The target was the VHS domain of the class E vacuolar protein-sorting machinery protein hse1 from Schizosaccharomyces pombe.

Target sequence (residues cited without a prefix): ATDEKNTKEKWDVIMDACDQLSSTSGDVGRNSIKFLNKRLDTANANIQLLALTLTDAIVKNCKTSIVREISSRTFTDSLLKIASDSTTHNRVRSRIAVLVNEWAEIMKKDPNMSLMQDICEKIRKLDIVDL

Starting antibody Fv (chains prefixed H: and L:, each numbered sequentially): VH: QVQLVQSGAEVKKPGASVKVSCKASGYDFTDYEIHWVRQAPGQGLEWVGWILLWIGYIFYAQKFRGRVTMTRDTSISTAYMELSRLRSDDTAVYYCARIDPSMPGDALDYWGRGTLVTVSS VL: QAVLTQPPSVSGAPGQRVTISCTGSSSKIGRRFSVHWYQQLPGTAPKLLIYGNNYRPSGVPDRFSGSKSGTSASLAITGLQAEDEADYYCQSLDSRTDSEVFGGGTQLTVL

This is the structural model for those sequences.
Amino acid sequence: ATDEKNTKEKWDVIMDACDQLSSTSGDVGRNSIKFLNKRLDTANANIQLLALTLTDAIVKNCKTSIVREISSRTFTDSLLKIASDSTTHNRVRSRIAVLVNEWAEIMKKDPNMSLMQDICEKIRKLDIVDL
Amino acid sequence: QVQLVQSGAEVKKPGASVKVSCKASGYDFTDYEIHWVRQAPGQGLEWVGWILLWIGYIFYAQKFRGRVTMTRDTSISTAYMELSRLRSDDTAVYYCARIDPSMPGDALDYWGRGTLVTVSS
Amino acid sequence: QAVLTQPPSVSGAPGQRVTISCTGSSSKIGRRFSVHWYQQLPGTAPKLLIYGNNYRPSGVPDRFSGSKSGTSASLAITGLQAEDEADYYCQSLDSRTDSEVFGGGTQLTVL
Repeated sequence: ATDEKNTKEKWDVIMDACDQLSSTSGDVGRNSIKFLNKRLDTANANIQLLALTLTDAIVKNCKTSIVREISSRTFTDSLLKIASDSTTHNRVRSRIAVLVNEWAEIMKKDPNMSLMQDICEKIRKLDIVDL
Repeated sequence: QVQLVQSGAEVKKPGASVKVSCKASGYDFTDYEIHWVRQAPGQGLEWVGWILLWIGYIFYAQKFRGRVTMTRDTSISTAYMELSRLRSDDTAVYYCARIDPSMPGDALDYWGRGTLVTVSS
Repeated sequence: QAVLTQPPSVSGAPGQRVTISCTGSSSKIGRRFSVHWYQQLPGTAPKLLIYGNNYRPSGVPDRFSGSKSGTSASLAITGLQAEDEADYYCQSLDSRTDSEVFGGGTQLTVL
């Protein structure tokens, strides 16, 4: 697969944000994830795509305590709702389907993150993308 | 009331570059996406790429990667597409169009009138 | 190599109903994502006609309708009028390339 040049430049900004989240106290980290969840729930594709990109950076680069907030019931319910809604922008639905599959694999061995497995199975039944 | 006003027609030689502008009015420019679509004479529509105007995120169709650059200047509500190393088969009308991220799907709800780029020797 | 296939032309007499199909090269493309339709009158830019499979923007007459069934999307035009003579394009997402894709276009002739 071919990477975009602008994707690499964006990763520097995203990695800086993730480093800041990792260096903050647990309360600030949890509130940041709740804010991110609120942005994801906004019915606007631009906001949702950015929220998903930041979430992916957190899952792949941040410490477990922050990553567990992504596997919370509130956050996973939001992902499932958005992916299941036929009025969601095509690109947002596609992005969620791909990312949840990746996140479920990353979180597979942690029993405290099992909700991601549950919604992954439900989203796969929607048959949005080839996996 | 929503308008996308594009720059005028261009005639270029092979190997040159062209930069097409698309000035938006009647809406909050940075809240939307701008997509670029071209149409060669007598042919169908071909997607070139898009730019997310809020943060400048870009994505180009594979065919154009390495030759196209999409930018914007939010202070004047204008998007740009630059295509380099032009060939005769780049002759087309180049459209800018927007997507309303709050509407269902990825529909291009308003289009510019197009900019004819002719590449001839 | 259109990812979305449309018939190259259709025709109908005034007052008749015509339909234009849009089928993904993979059944999953035409089934998975919303399909949008555009009308392009001669010498003009495309205009959004139908979005999200079956929604009409303000100003589009209700004789234009969209539907999606199984692996194919369809645009229907009832009460065909001379001014409907145009090219019609479908559009959707190809998630494999992360690209918007258009059908090859359908030239509608009003007889």

All structures were predicted, and every binding outcome was inferred from them rather than measured.

## Trial 1: CDR-H1

Bearing H:Glu33Asn, the binder was predicted to bind much more strongly. The glutamate had only grazed target Asn46, whereas the shorter, neutral asparagine hydrogen-bonded to it. This bond probably contributed, although the binder also shifted and gained backbone hydrogen bonds with Thr87 and Asp127. The variant became the template for further mutation.

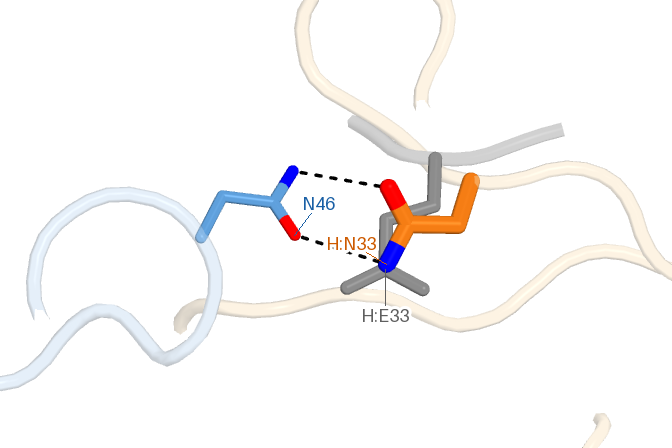
H:Glu33Asn beside Asn46, with the old side chain gray, the new one orange and the target blue. These views use one predicted model apiece and draw its polar contacts as dashes; the text goes by what most predictions agree on, which may be fewer bonds.

## Trial 2: Four loops

With H:Asn33Glu/H:Pro104Lys/L:Ser34Asn/L:Asp94Ala, the binder was expected to bind far less tightly. H:Glu33 rested against Asn46 without hydrogen-bonding, a plausible but unisolated cause. H:Lys104 preserved contact with Thr87, L:Asn34 added a hydrogen bond to the Ser86 backbone, and neither residue at L:94 engaged the target steadily.

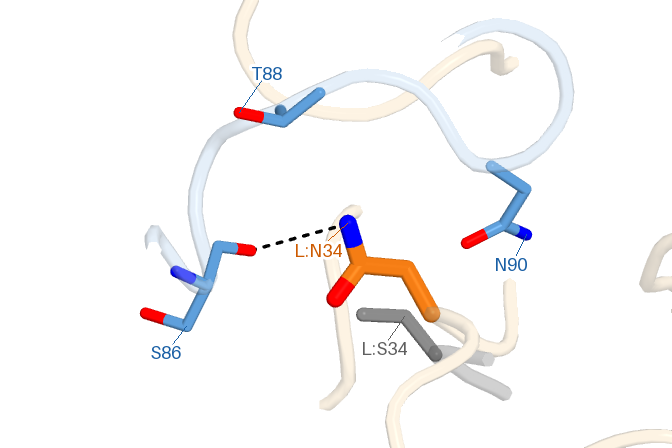
L:Ser34Asn with Ser86, Thr88 and Asn90.

## Trial 3: CDR-H3 and CDR-L3

The H:Asp100His/H:Ser102Thr/L:Ser92Thr/L:Leu93His variant was predicted to be an impaired binder. The H:His100 backbone bonded to His89 and H:Thr102 met Asn44, while L:Thr92 remained marginal to Asn90. However, L:His93 lost the leucine's packing against Arg91, and H:Pro101 its packing against Ala45 and Asn46. These losses may have outweighed the gains.

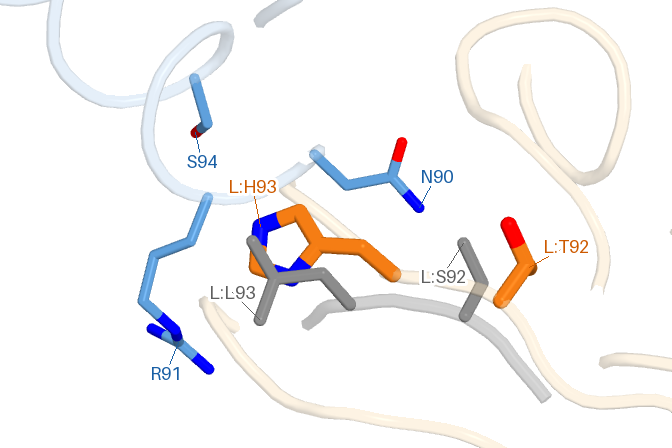
L:Ser92Thr/L:Leu93His with Asn90, Arg91 and Ser94.

## Trial 4: The CDR-H3 residue H:101

Bearing H:Pro101Leu, the binder was predicted to bind far less strongly. The proline had fitted against Asn44, Ala45 and Asn46, sharing a backbone hydrogen bond with Ala45. The leucine variant could not be placed reliably, suggesting that a larger, more flexible residue could not replace the compact ring or its restraint on the loop.

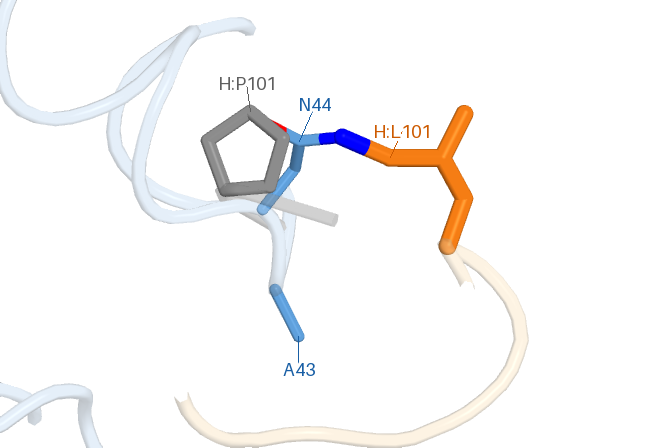
H:Pro101Leu near Ala43 and Asn44, with the old binder superposed on the new pose.

## Trial 5: CDR-H2, CDR-H3 and CDR-L1

With H:Leu52Ile/H:Met103Arg/H:Pro104Lys/L:Phe33Leu, the binder was expected to bind slightly more tightly. The three heavy-chain positions kept their respective contacts with Asn46, His89 and Thr87. The smaller L:Leu33 gave up Ser94 but still lay against Asn90 and Ile128. The contacts did not explain the small gain. All four mutations entered the template.

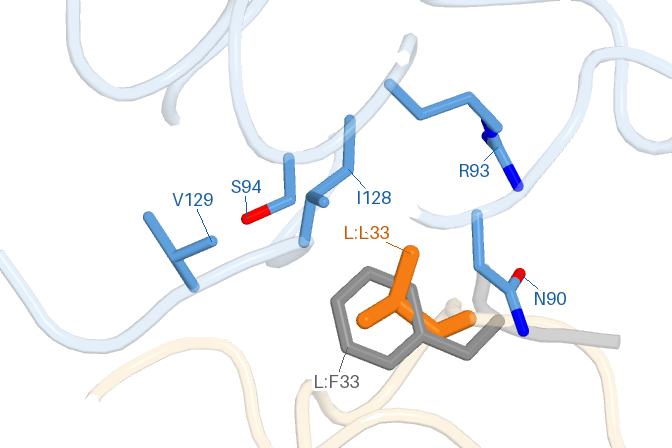
L:Phe33Leu with Asn90, Ser94 and Ile128.

## Trial 6: CDR-L1 and CDR-L3

For L:Leu33Trp/L:Ser34Leu/L:Asp98Pro, the computed verdict was a severely impaired binder. In the template, L:Leu33 contacted Asn90 and Ile128, L:Ser34 bonded to the Ser86 backbone, and L:Asp98 formed a salt bridge with Arg91. No dependable complex emerged for the variant. Added bulk, the missing hydroxyl or the lost charge could each have been responsible.

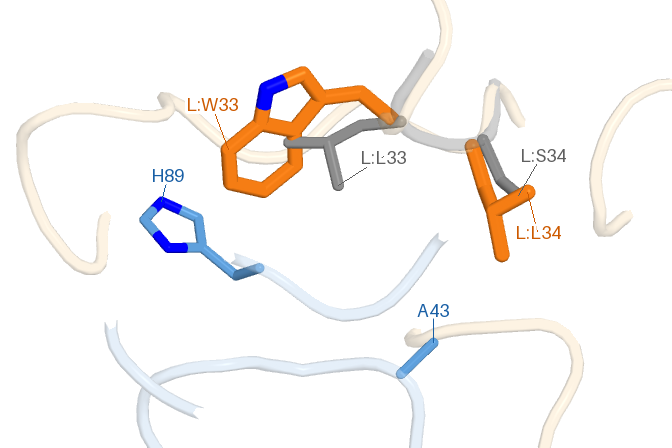
L:Leu33Trp/L:Ser34Leu near Ala43 and His89, with the old binder superposed on the new pose.

## Trial 7: CDR-H2 and CDR-H3

Bearing H:Ile52Asn/H:Ser102Asp/H:Asp106Thr, the binder was predicted to bind much more weakly. H:Ile52 had leaned on Asn46, and H:Ser102 had brushed Ala43 and Asn44. H:Asp106 had lain against His89 and Asn90, bonding to the latter's backbone. Threonine may have substituted poorly for that carboxylate, but the variant's placement was uncertain and no mutation could be singled out.

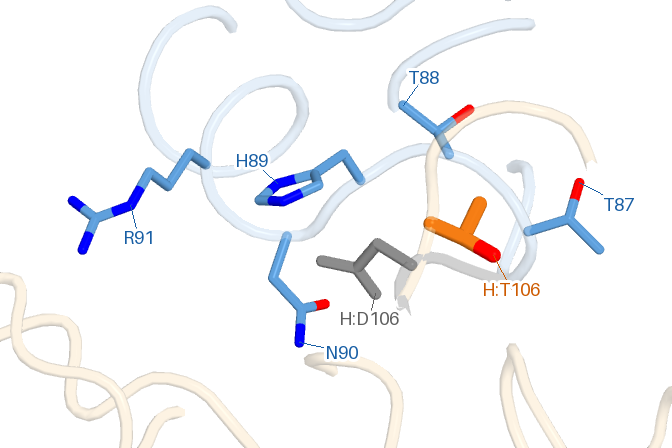
H:Asp106Thr with the target segment from Thr87 to Arg91.

## Trial 8: CDR-H3, CDR-L1 and CDR-L3

With H:Ser102Val/L:Ser27Leu/L:Arg31Lys/L:Leu93His, binding was expected to be far less tight. The local contacts did not account for this: H:Val102 met Asn44, L:Leu27 reached Asp130, L:Lys31 kept the salt bridge to Asp127, and L:His93 retained Asn90 and Arg91. The cost may have arisen in CDR-H3, where unmutated residues lost contacts with Ala45, Thr87 and His89.

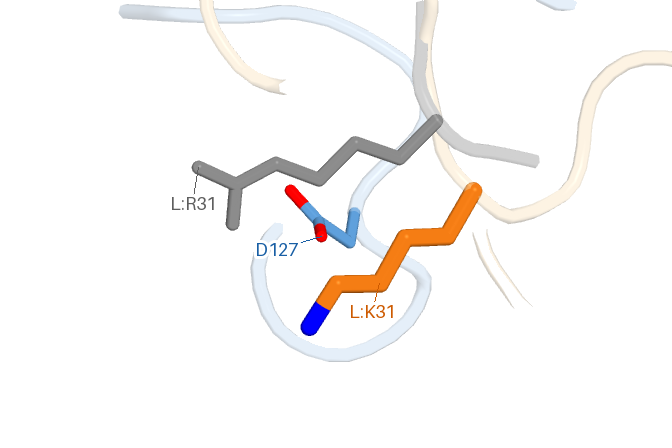
L:Arg31Lys beside Asp127.

## Trial 9: The CDR-L1 residue L:34

The L:Ser34Asn variant was predicted to be a roughly equivalent binder. Like the serine hydroxyl, the amide hydrogen-bonded to the Ser86 backbone, and the residue's own backbone remained bonded to Asn90. Either small polar side chain apparently sufficed. The template kept serine.

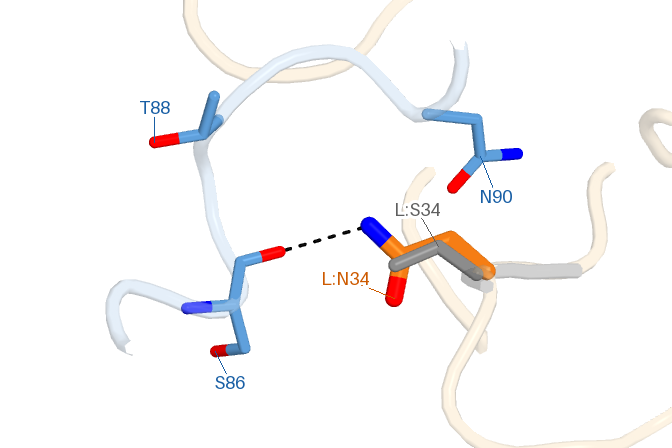
L:Ser34Asn beside Ser86, Thr88 and Asn90.

## Trial 10: Threonine at H:105

Bearing H:Gly105Thr, the binder was predicted to bind with essentially unchanged strength. Threonine preserved the glycine's backbone hydrogen bond to His89 but not that to Thr87. Gains elsewhere, including H:Trp50 against Leu49, may have compensated. The mutation was not retained.

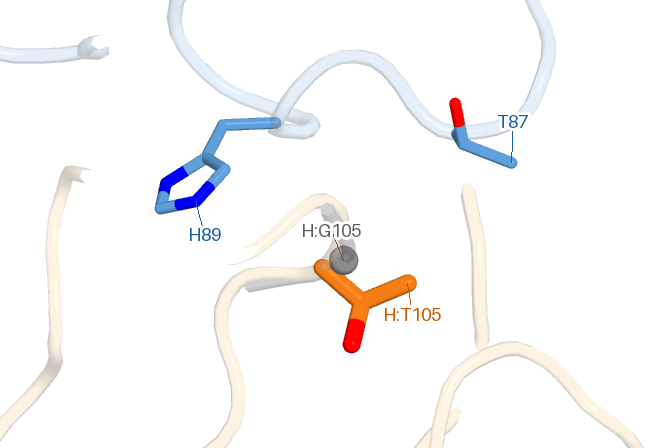
H:Gly105Thr with Thr87 and His89.

## Trial 11: Valine at H:105

With H:Gly105Val, the binder was expected to bind about as tightly. Valine kept the backbone bond to Thr87 and packed against that residue, but lost the bond to His89. The position thus seemed to accept a small branched side chain, polar or not, with neither bond individually essential. The template was unchanged.

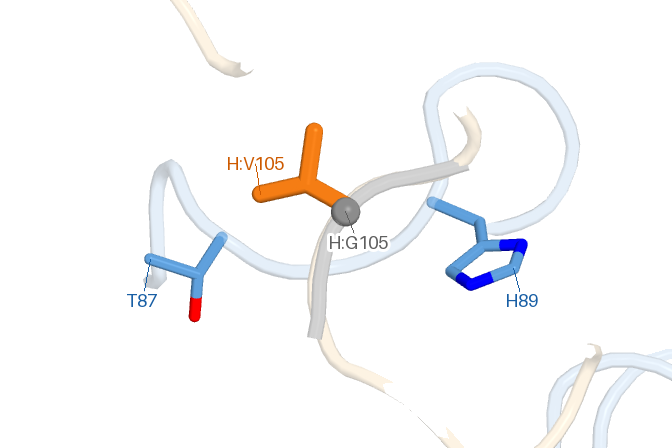
H:Gly105Val with Thr87 and His89.

## Trial 12: CDR-H2 and CDR-L1

For H:Trp50Tyr/L:Arg32Trp/L:Leu33Met, the computed verdict was an approximately equivalent binder. H:Tyr50 maintained aromatic packing against Arg91. L:Trp32 spread across Ala83, Ser84, Arg93, Leu126 and Ile128, bonding to the Ala83 backbone but losing the arginine's backbone bonds to Arg93 and Asp127. L:Met33 additionally reached Arg93 and Ser94. Broader packing may merely have offset the lost bonds, and the template stood.

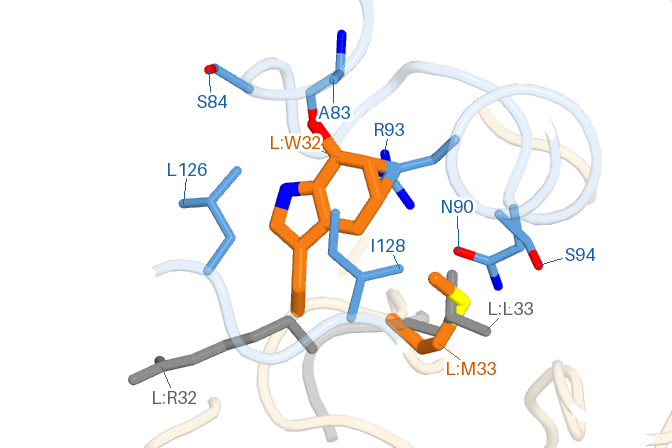
L:Arg32Trp/L:Leu33Met with Ala83, Ser84, Arg93, Ser94, Leu126 and Ile128.

## Trial 13: Three loops

Bearing H:Trp50Tyr/H:Lys104Ile/L:Arg31His/L:Leu33Gln, the binder was predicted to bind far less strongly. Its position on the target was unresolved. Since H:Tyr50 had been tolerated in trial 12, the other mutations seemed likelier causes. A largely neutral histidine would weaken the Asp127 salt bridge, glutamine would put a polar group beside Ile128, and branched isoleucine might fit differently against Thr87.

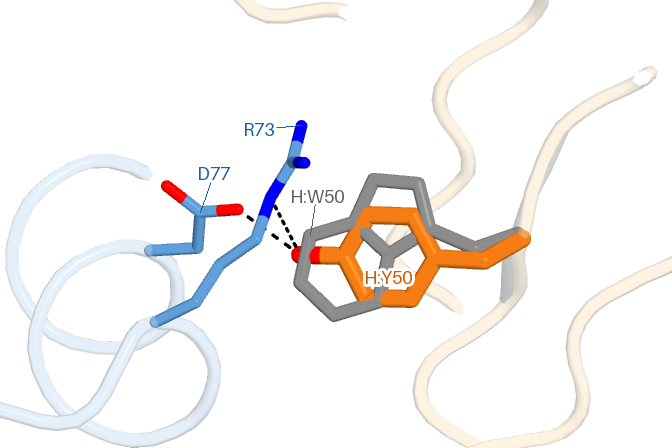
H:Trp50Tyr near Arg73 and Asp77, with the old binder superposed on the new pose.

## Trial 14: Two heavy-chain loops

With H:Trp54Phe/H:Gly56Asp/H:Tyr57Met/H:Ser102Asn, the binder was expected to bind slightly less tightly. H:Phe54 retained Leu50 and added Lys10 and Asn46, H:Asp56 reached Thr7, and H:Asn102 hydrogen-bonded to Asn44. Conversely, H:Met57 lost the tyrosine's faint contact with Lys10, and H:Pro101 ceased packing against Ala45. These mixed changes offered no clear explanation, and none was carried forward.

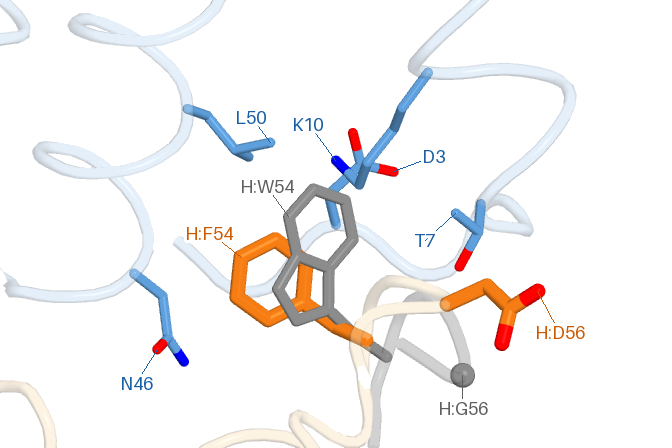
H:Trp54Phe/H:Gly56Asp near Thr7, Lys10, Asn46 and Leu50, with the old binder superposed on the new pose.

## Trial 15: CDR-H1, CDR-H3 and CDR-L1

The H:Asn33Glu/H:Gly105Thr/L:Ser34Asn variant was predicted to be an improved binder. Unlike in the starting design or trial 2, H:Glu33 hydrogen-bonded to Asn46 as well as packing against it. H:Thr105 exchanged the glycine's backbone bonds for packing against Thr87, while L:Asn34 preserved the bonds to Ser86 and Asn90. These last two mutations had each been about neutral alone, so the gain might have come from glutamate in its new surroundings or from the combination.

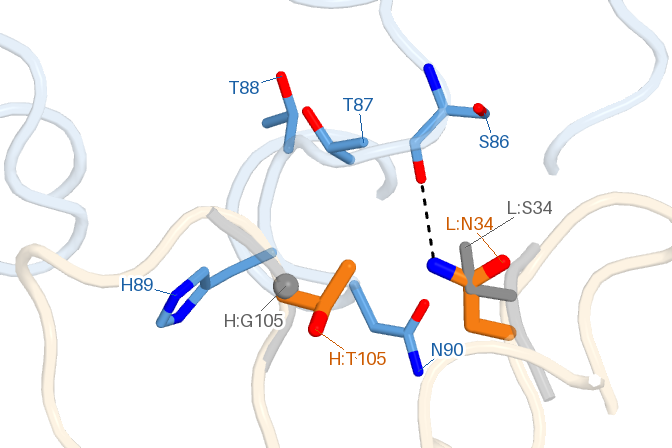
H:Gly105Thr/L:Ser34Asn with the target segment from Ser86 to Asn90.

## The resulting design

The trial 15 variant was the best overall and was predicted to bind far more strongly than the starting design, through a confidently modelled interface. Its net mutations were H:Leu52Ile/H:Met103Arg/H:Pro104Lys/H:Gly105Thr/L:Phe33Leu/L:Ser34Asn.

Final sequence: VH: QVQLVQSGAEVKKPGASVKVSCKASGYDFTDYEIHWVRQAPGQGLEWVGWIILWIGYIFYAQKFRGRVTMTRDTSISTAYMELSRLRSDDTAVYYCARIDPSRKTDALDYWGRGTLVTVSS VL: QAVLTQPPSVSGAPGQRVTISCTGSSSKIGRRLNVHWYQQLPGTAPKLLIYGNNYRPSGVPDRFSGSKSGTSASLAITGLQAEDEADYYCQSLDSRTDSEVFGGGTQLTVL

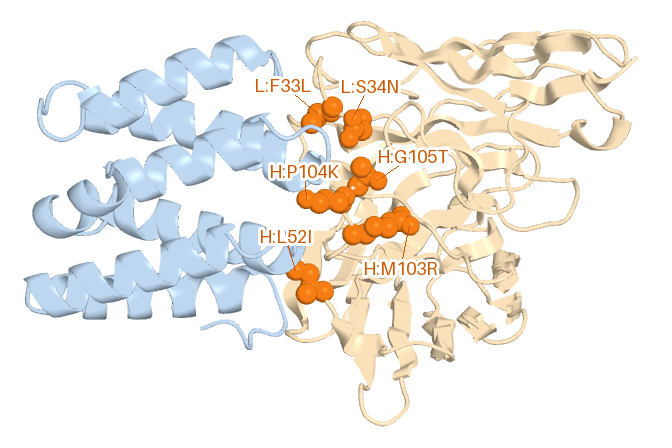
The final complex, with the target pale blue, the binder pale orange and side chains differing from the start as orange spheres.

Around target residues Asn44 to Leu50, the predictions favored proline at H:101, hydrophobic side chains at H:52, H:54 and H:55, and a hydrogen-bonding partner for Asn46 at H:33, whether asparagine or, in a suitable background, glutamate. Along Ser86 to Arg91, they favored a small polar residue at L:34 and aspartate at H:106, with Arg91 held by an aromatic ring at H:50, leucine at L:93 and the carboxylates of L:Asp98 and L:Glu100. Near the target's C-terminus, the better-ranked designs offered a positive charge at L:31 to Asp127 and a hydrophobic residue at L:33 to Ile128.

The predictions argued most directly against leucine at H:101. Removing the charges at H:106, L:31 or L:98, placing histidine at L:93 or making L:33 polar also appeared unfavorable, although only in combination with other mutations. Additional contacts alone did not reliably improve predicted binding.